Engineer: The target is a DNA-binding protein from Actinomycetes, possibly one domain of it: MTEDRAAVPPSDLTPRIGKVATRELAHHGYTRYEDLTRATAKELLAIHGVGPTSIRILGEELAERGSGFREG

The starting nanobody, numbered sequentially along the chain, is: QVQLQESGGGLVQAGGSLRLSCAASGRVSKNQNMGWYRQAPGKERELVATISSSGKTRYADSVRGRFTIARDNAKNTVYLQMNSLNPEDTAVYYCNAKYFNSATLRAIDYWGQGTQVTVSS

This is the structural model for those sequences.
């Protein structure tokens, strides 16, 4: 059940990952690209609603910014 | 698998301009994002500018408005036009190519050997 106080901060992440992945990442504290550099791709894949397609897209976006997931 | 060669560095007076070049060779991929980084004596390497495989550019705040990154797809070459140089721009400038390998879930980096830029007062 979703509560009003369950609102998450706005996400800077690309809408190409879809609303579910955006919401689930935000609930786990990932709303900016710099947040993603603190996690490995495998850790993010473990989040419900975050799948291989989302990780591919985010990895590409990080690389465009000169960055990447945490090595692991 | 990708080799990067910087050129165009040198000594320039404050207020002057330089244009750095980075030629990529080997198995160059259109998915590669290119960038320039710099490292001044006693400081950590810092990002200067990036240009994505789609042509989107990004700049560090310290160089925005003074530096321009561009790419020439026909020559597999990336340029950094540096205007209004000041002594604080003195550093070794490194070219970088980066892409995300979705099969291995890893970012792959290639680095040049660097070119010295010295700005005298």
């Amino acid at each position: 059940m979703t509560e009003d106080r369950a609102a998450v901060p706005p996400s800077d992440l690309t809408p190409r990952i879809g609303k579910v992945a955006t919401r689930e990442l935000a609930h786990h504290g990932y709303t900016r690209y710099e947040d993603l550099t603190r996690a490995t791709a495998k850790e993010l894949l473990a989040i419900h609603g975050v799948g291989p397609t989302s990780i591919r897209i985010l990895g590409e976006e990080l690389a465009e910014r000169g960055s990447g997931f945490r090595e692991g | 698998q990708v080799q990067l060669q910087e050129s165009g560095g040198g000594l320039v007076q404050a207020g002057g301009s330089l244009r750095l070049s980075c030629a990529a060779s080997g198995r160059v991929s259109k998915n590669q994002n290119m960038g320039w980084y710099r490292q001044a004596p006693g400081k950590e390497r810092e990002l200067v500018a990036t240009i994505s495989s789609s042509g989107k550019t990004r700049y560090a705040d310290s160089v925005r408005g003074r530096f321009t990154i561009a790419r020439d797809n026909a020559k597999n070459t990336v340029y950094l036009q540096m205007n209004s140089l000041n002594p604080e721009d003195t550093a070794v400038y490194y070219c970088n190519a980066k892409y995300f390998n979705s099969a291995t879930l890893r970012a792959i980096d290639y680095w040049g050997q660097g070119t010295q830029v010295t700005v005298s007062s």

Analyst: Every structure and outcome here comes from a computer prediction, and none is measured.

Engineer: What does F100S+L105M+R106K do to the starting nanobody?

Analyst: It is expected to hurt badly. These CDR3 positions originally supply F100 against target G59 and F69, L105 against target A41, and a salt bridge from R106 to target E71. The variant has no reliable pose, so losing the aromatic ring is only one possible cause.

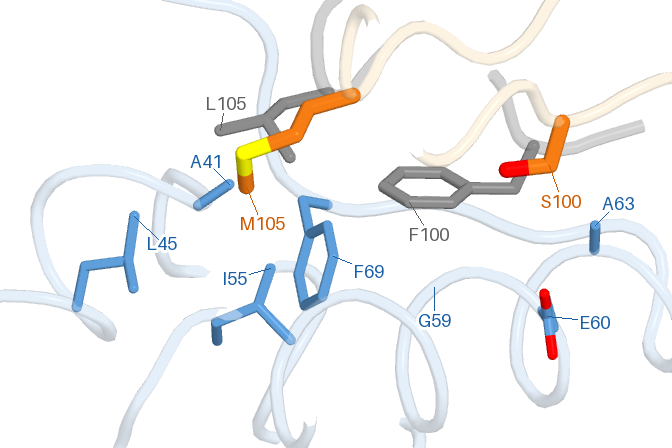
F100S and L105M on the earlier pose near target A41, G59 and F69, with old side chains gray, new ones orange and target residues blue. Dashes in these pictures mark polar contacts in a single prediction; the text follows the consensus of the predictions, so the two can differ.

Engineer: And N33W+F100L+R106I?

Analyst: This is predicted to bind far more weakly. N33, in CDR1, lies against target A63 and E64, where tryptophan may be too bulky, and isoleucine cannot keep R106's salt bridge. With the complex uncertain, both explanations are guesses.

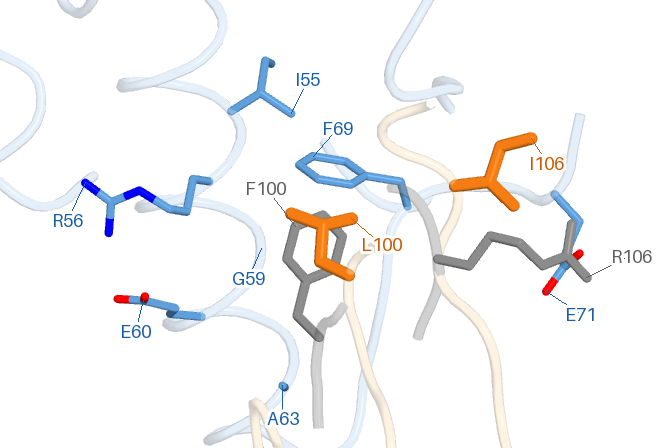
F100L and R106I near target G59, F69 and E71.

Engineer: What about R58F alone?

Analyst: It is expected to help greatly, and becomes the working design. R58, in CDR2, presses its positive charge close to target R65. Phenylalanine packs against both E64 and R65 on that helix, so the gain plausibly comes from removing repulsion while covering the nonpolar stems of those side chains.

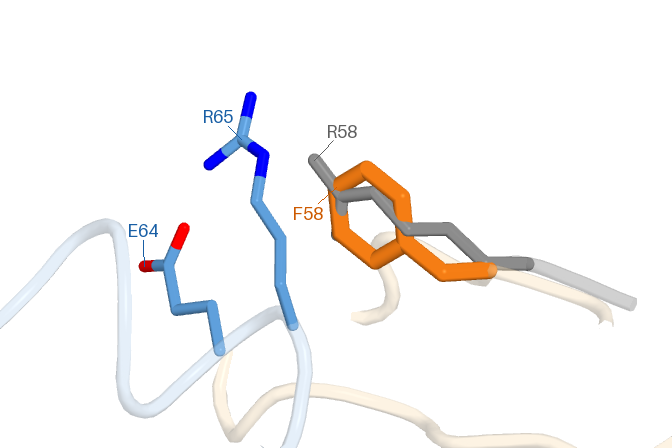
R58F beside target E64 and R65.

Engineer: Building on that, S52G+L105G+R106L?

Analyst: Predicted binding is much weaker, with no dependable pose. The glycines remove side chains resting on target E64 and A41 and may loosen both loops, while leucine cannot pair with target E71.

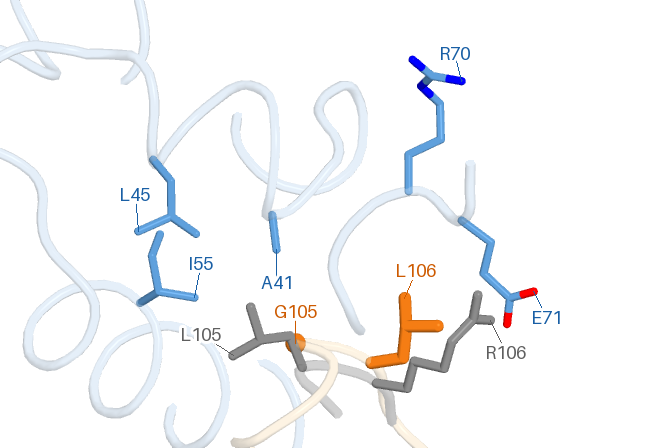
L105G and R106L near target A41 and E71.

Engineer: How does K56R fare?

Analyst: It is expected to hurt, so lysine stays. Both side chains reach from CDR2 to form salt bridges with target E61 and E64, and both sit near the positive target R65. The contacts don't explain the difference.

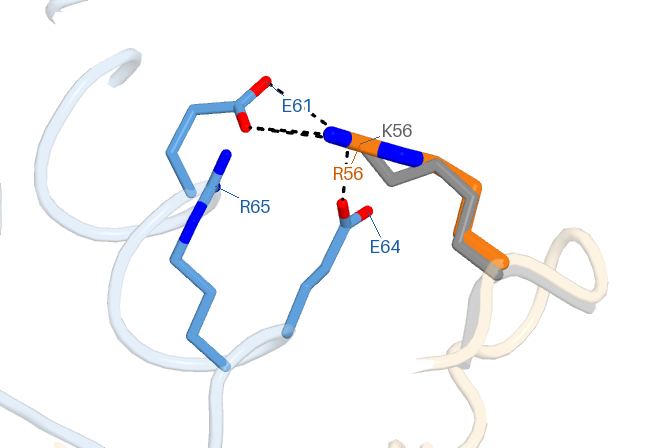
K56R among target E61, E64 and R65.

Engineer: Next is S52K+F58H+F100Y.

Analyst: That is predicted to bind much more weakly. A long lysine replaces the small serine against target E64, F58's ring becomes more polar, and F100 gains a hydroxyl where it meets target G59, E60 and F69. The new contacts can't be established.

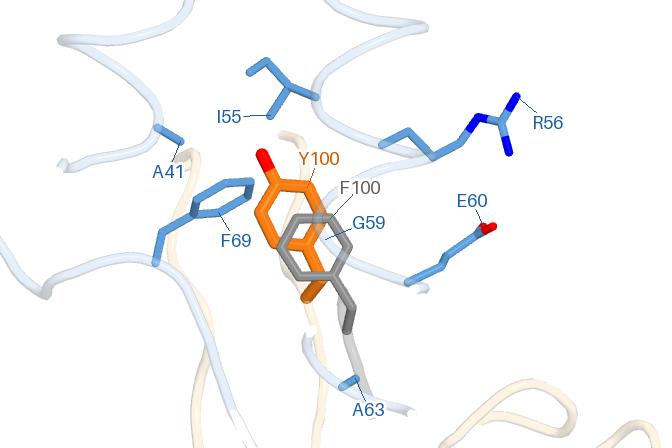
F100Y near target G59, E60 and F69.

Engineer: What happens with N33Y+F58K+L105Y?

Analyst: The set is expected to hurt considerably. The tyrosines do touch more: Y33 extends from target E64 to R65 and G66, and Y105 from target A41 to L45 and I55. But K58 makes no lasting contact, binder Y37 and T50 lose their hydrogen bonds to the backbone of target G66 and E64, and binder K56 loses its bridge to target E61. The added packing apparently cannot offset those losses.

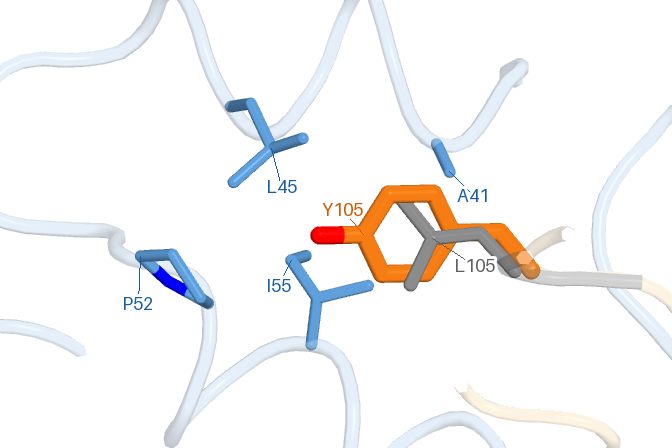
L105Y near target A41, L45 and I55.

Engineer: And N33H+F58Y+K98H?

Analyst: Far weaker binding is predicted, and the nanobody's placement is unclear. K98, in CDR3, lies along target A63 and G66, where the helix gives way to a loop. A rigid histidine may fit there poorly, but the other two mutations could equally be responsible.

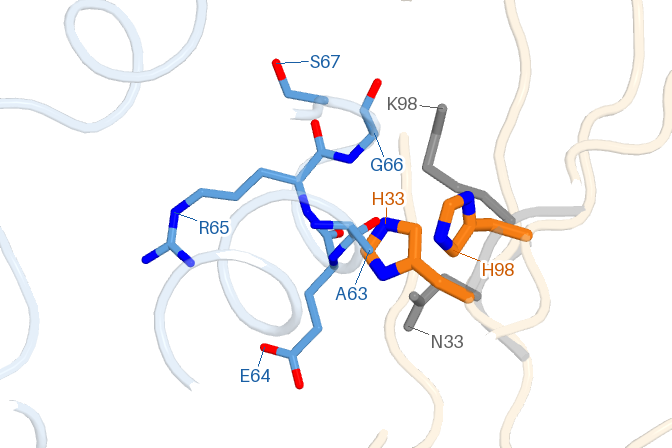
K98H and N33H on the earlier pose near target A63, E64 and G66.

Engineer: Suppose the round is F58Y+F100Y+R106W.

Analyst: It is expected to hurt a lot. Both packing rings acquire hydroxyls, which can be costly to bury, and the arginine paired with target E71 becomes bulky and neutral. No trustworthy structure distinguishes these effects.

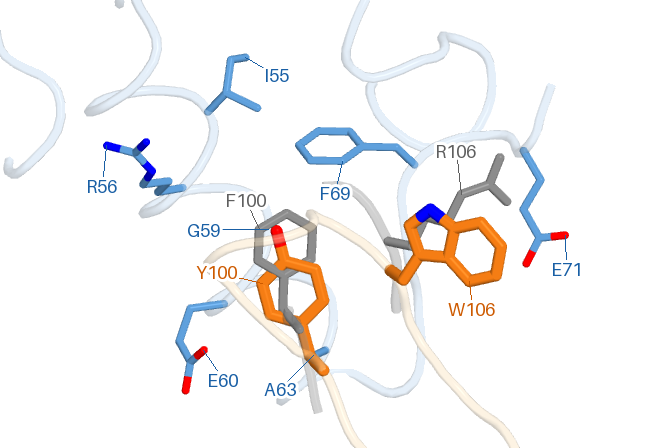
F100Y and R106W near target G59, F69 and E71.

Engineer: What of N33D+S52W+F100L?

Analyst: This variant is predicted to bind far more weakly, without a settled pose. Positions 33 and 52 both touch target E64, so aspartate might repel it and tryptophan crowd it. Leucine also gives up F100's flat face.

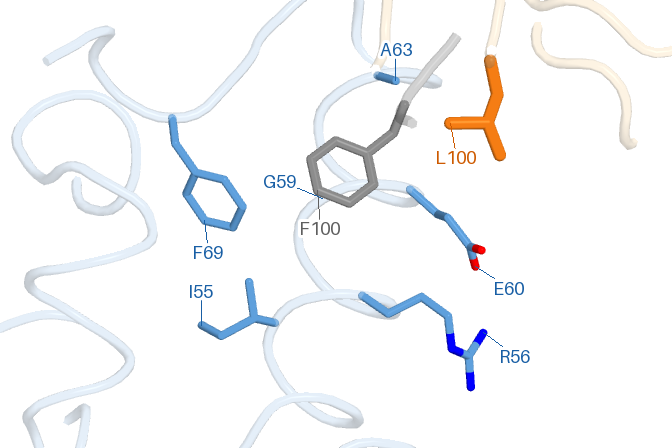
F100L on the earlier pose near target G59, E60 and F69.

Engineer: Then F58I+F100R+R106I?

Analyst: Those are expected to hurt severely. They remove two packing rings and the salt bridge to target E71, and put a charge at the largely nonpolar spot by target G59 and F69. The model cannot place the variant with confidence.

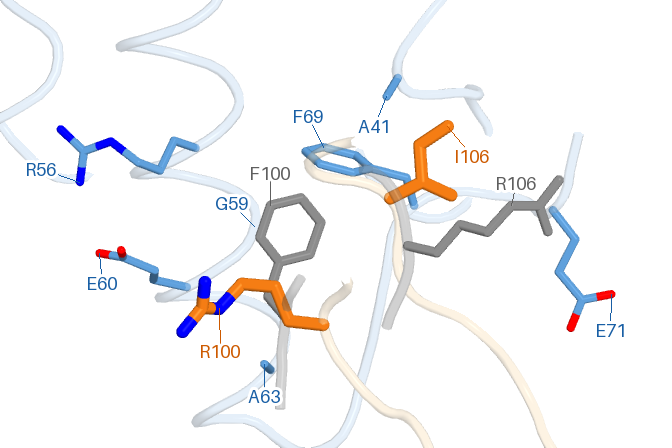
F100R and R106I near target G59, F69 and E71.

Engineer: How about F58R+K98R+F100Y?

Analyst: Again the predicted binding is much weaker. Restoring R58 reverses the helpful mutation and presumably revives the repulsion with target R65. Without a credible pose, the parts played by R98 and Y100 remain open.

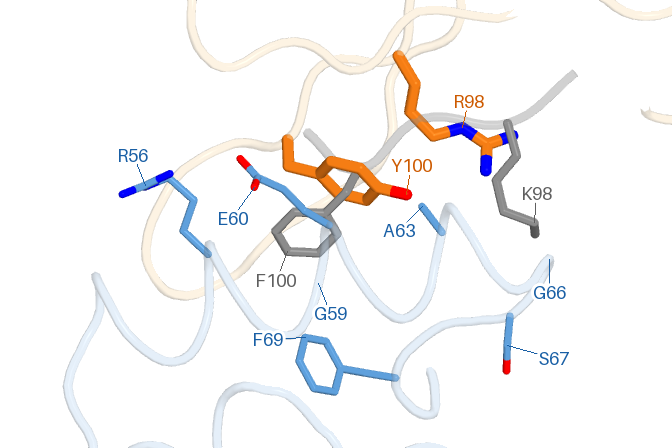
F100Y and K98R near target G59, A63, G66 and F69.

Engineer: What does N33A do by itself?

Analyst: It is expected to hurt, so N33 stays. Alanine still touches target E64, as asparagine does. The amide may fill the space better or suit the polar surroundings, though the contacts show no clear cause.

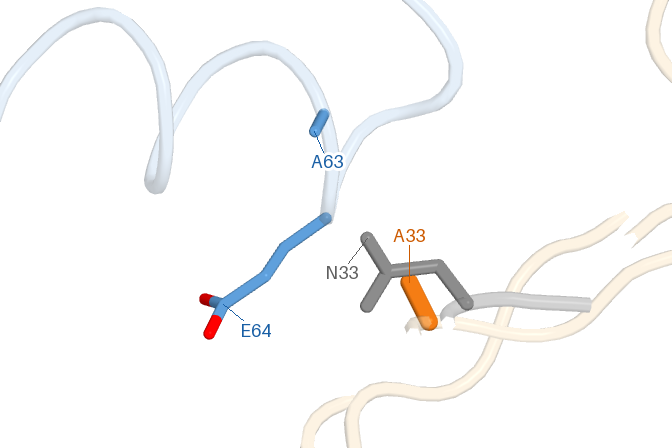
N33A beside target A63 and E64.

Engineer: And T50H+K98T+Y99V?

Analyst: The combination is predicted to bind much more weakly, with no convincing complex. Histidine may disrupt T50's hydrogen bond to the backbone of target E64, and threonine has less reach than K98 toward target A63 and G66. Y99 only grazes target A63 to begin with.

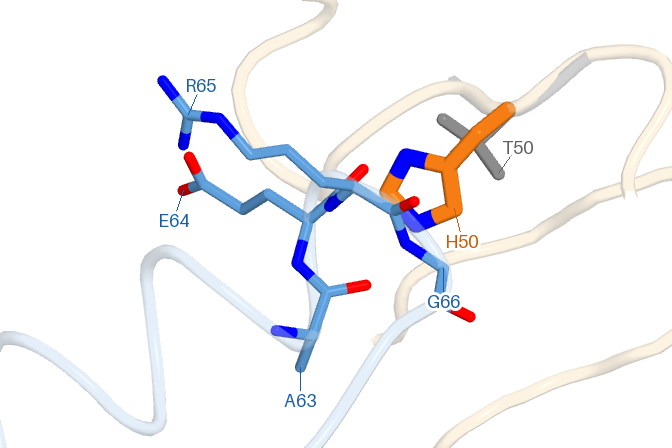
T50H on the earlier pose near target E64 and R65.

Engineer: What about N33Y+T50Q+F58Y?

Analyst: It is expected to hurt heavily. All three enlarge side chains around target E64, so crowding is a reasonable suspicion, though the pose is too uncertain to confirm it.

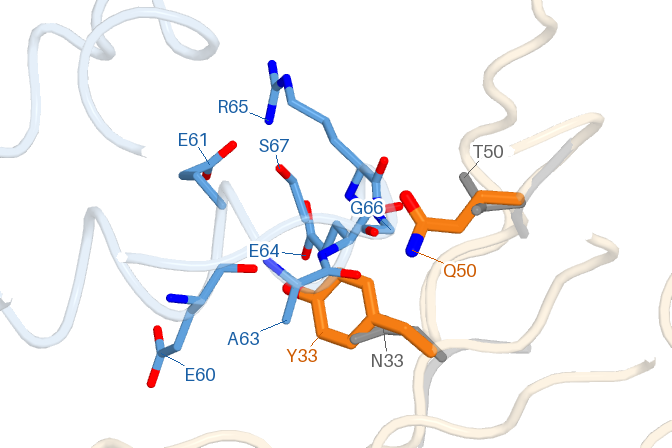
N33Y and T50Q on the earlier pose near target A63, E64 and R65.

Engineer: Now S102W alone.

Analyst: Predicted binding is far weaker. S102, in CDR3, rests against the target's R56. This one mutation is enough to leave the pose unresolved, which suggests there is little room for a large ring.

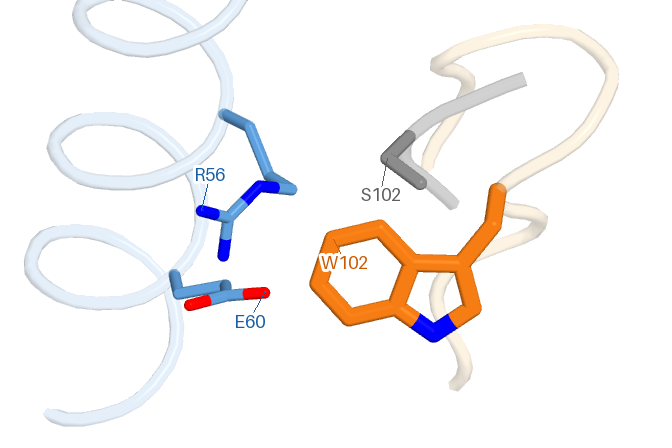
S102W on the earlier pose near target R56 and E60.

Engineer: What comes of K30S+S102A+A107N?

Analyst: Together they are expected to help, and all three join the working design. A102 stays against target R56, consistent with a small residue fitting there. N107 brushes target A63 and the loop at S67, G68, F69 and E71, where alanine only skims E71. Position 30 has no persistent contact either way. Binder F100 trades target E60 for I55, and binder R106 loses its bridge to target E71. No single mutation can take the credit.

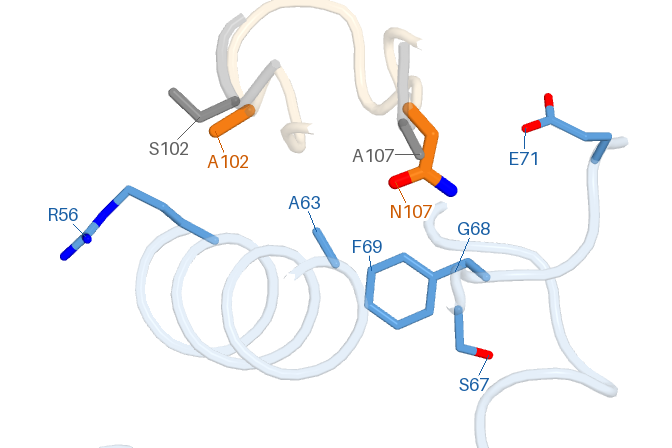
A107N and S102A near target R56, G68, F69 and E71.

Engineer: On that design, Q32Y+K56R+Y99R?

Analyst: It is predicted to bind more tightly, and all three are kept. Their own contacts hardly change: position 32 has no regular target partner, position 99 still just brushes target A63, and binder R56 keeps the bridges to target E61 and E64. However, binder N107 now packs against target G68 and E71 and hydrogen-bonds to E71, suggesting an indirect effect on CDR3. Since K56R alone is expected to hurt in the earlier design, it may depend on context or simply be outweighed here.

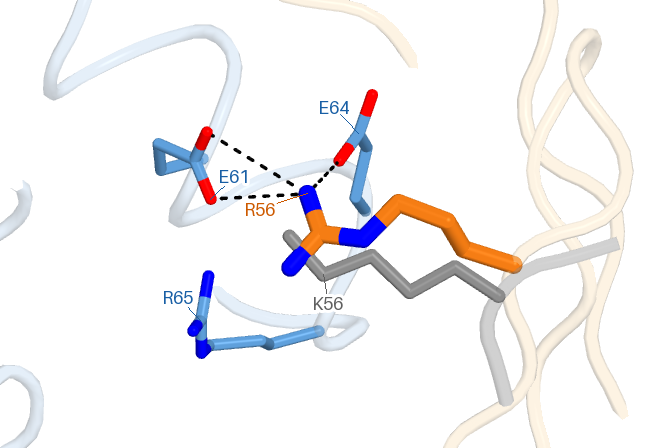
K56R near target E61, E64 and R65.

Engineer: Which design is best overall?

Analyst: The one carrying K30S+Q32Y+K56R+R58F+Y99R+S102A+A107N. It has a confidently modelled interface and is predicted to bind far more tightly than the start: QVQLQESGGGLVQAGGSLRLSCAASGRVSSNYNMGWYRQAPGKERELVATISSSGRTFYADSVRGRFTIARDNAKNTVYLQMNSLNPEDTAVYYCNAKRFNAATLRNIDYWGQGTQVTVSS

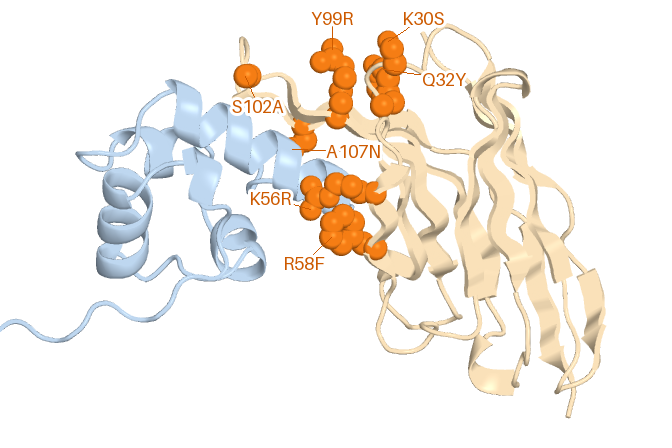
The final complex, with the target pale blue, the binder pale orange and side chains that differ from the start as orange spheres.

Engineer: So what does this target want from a binder?

Analyst: The predictions favor covering its helix from I55 to R65 and the loop that follows. The clearest preference is phenylalanine over arginine at binder position 58, against target E64 and R65. Around it, they favor asparagine at 33, a small serine at 52, a positive side chain at 56 for target E61 and E64, and Y37 and T50 hydrogen-bonding to the target backbone.

In CDR3, the favored design has K98 along target A63 and G66, F100 against target I55, R56, G59 and F69, a small residue at 102, and L105 on target A41. N107 adds hydrogen bonds to target E71 and the backbone of F69, while R106's salt bridge appears dispensable in that setting.

The predictions argue against positive charge at 58, bulk at 102 and trimming N33 to alanine. Replacing F100 or enlarging the residues around target E64 also looks risky, though that evidence comes largely from combined mutations.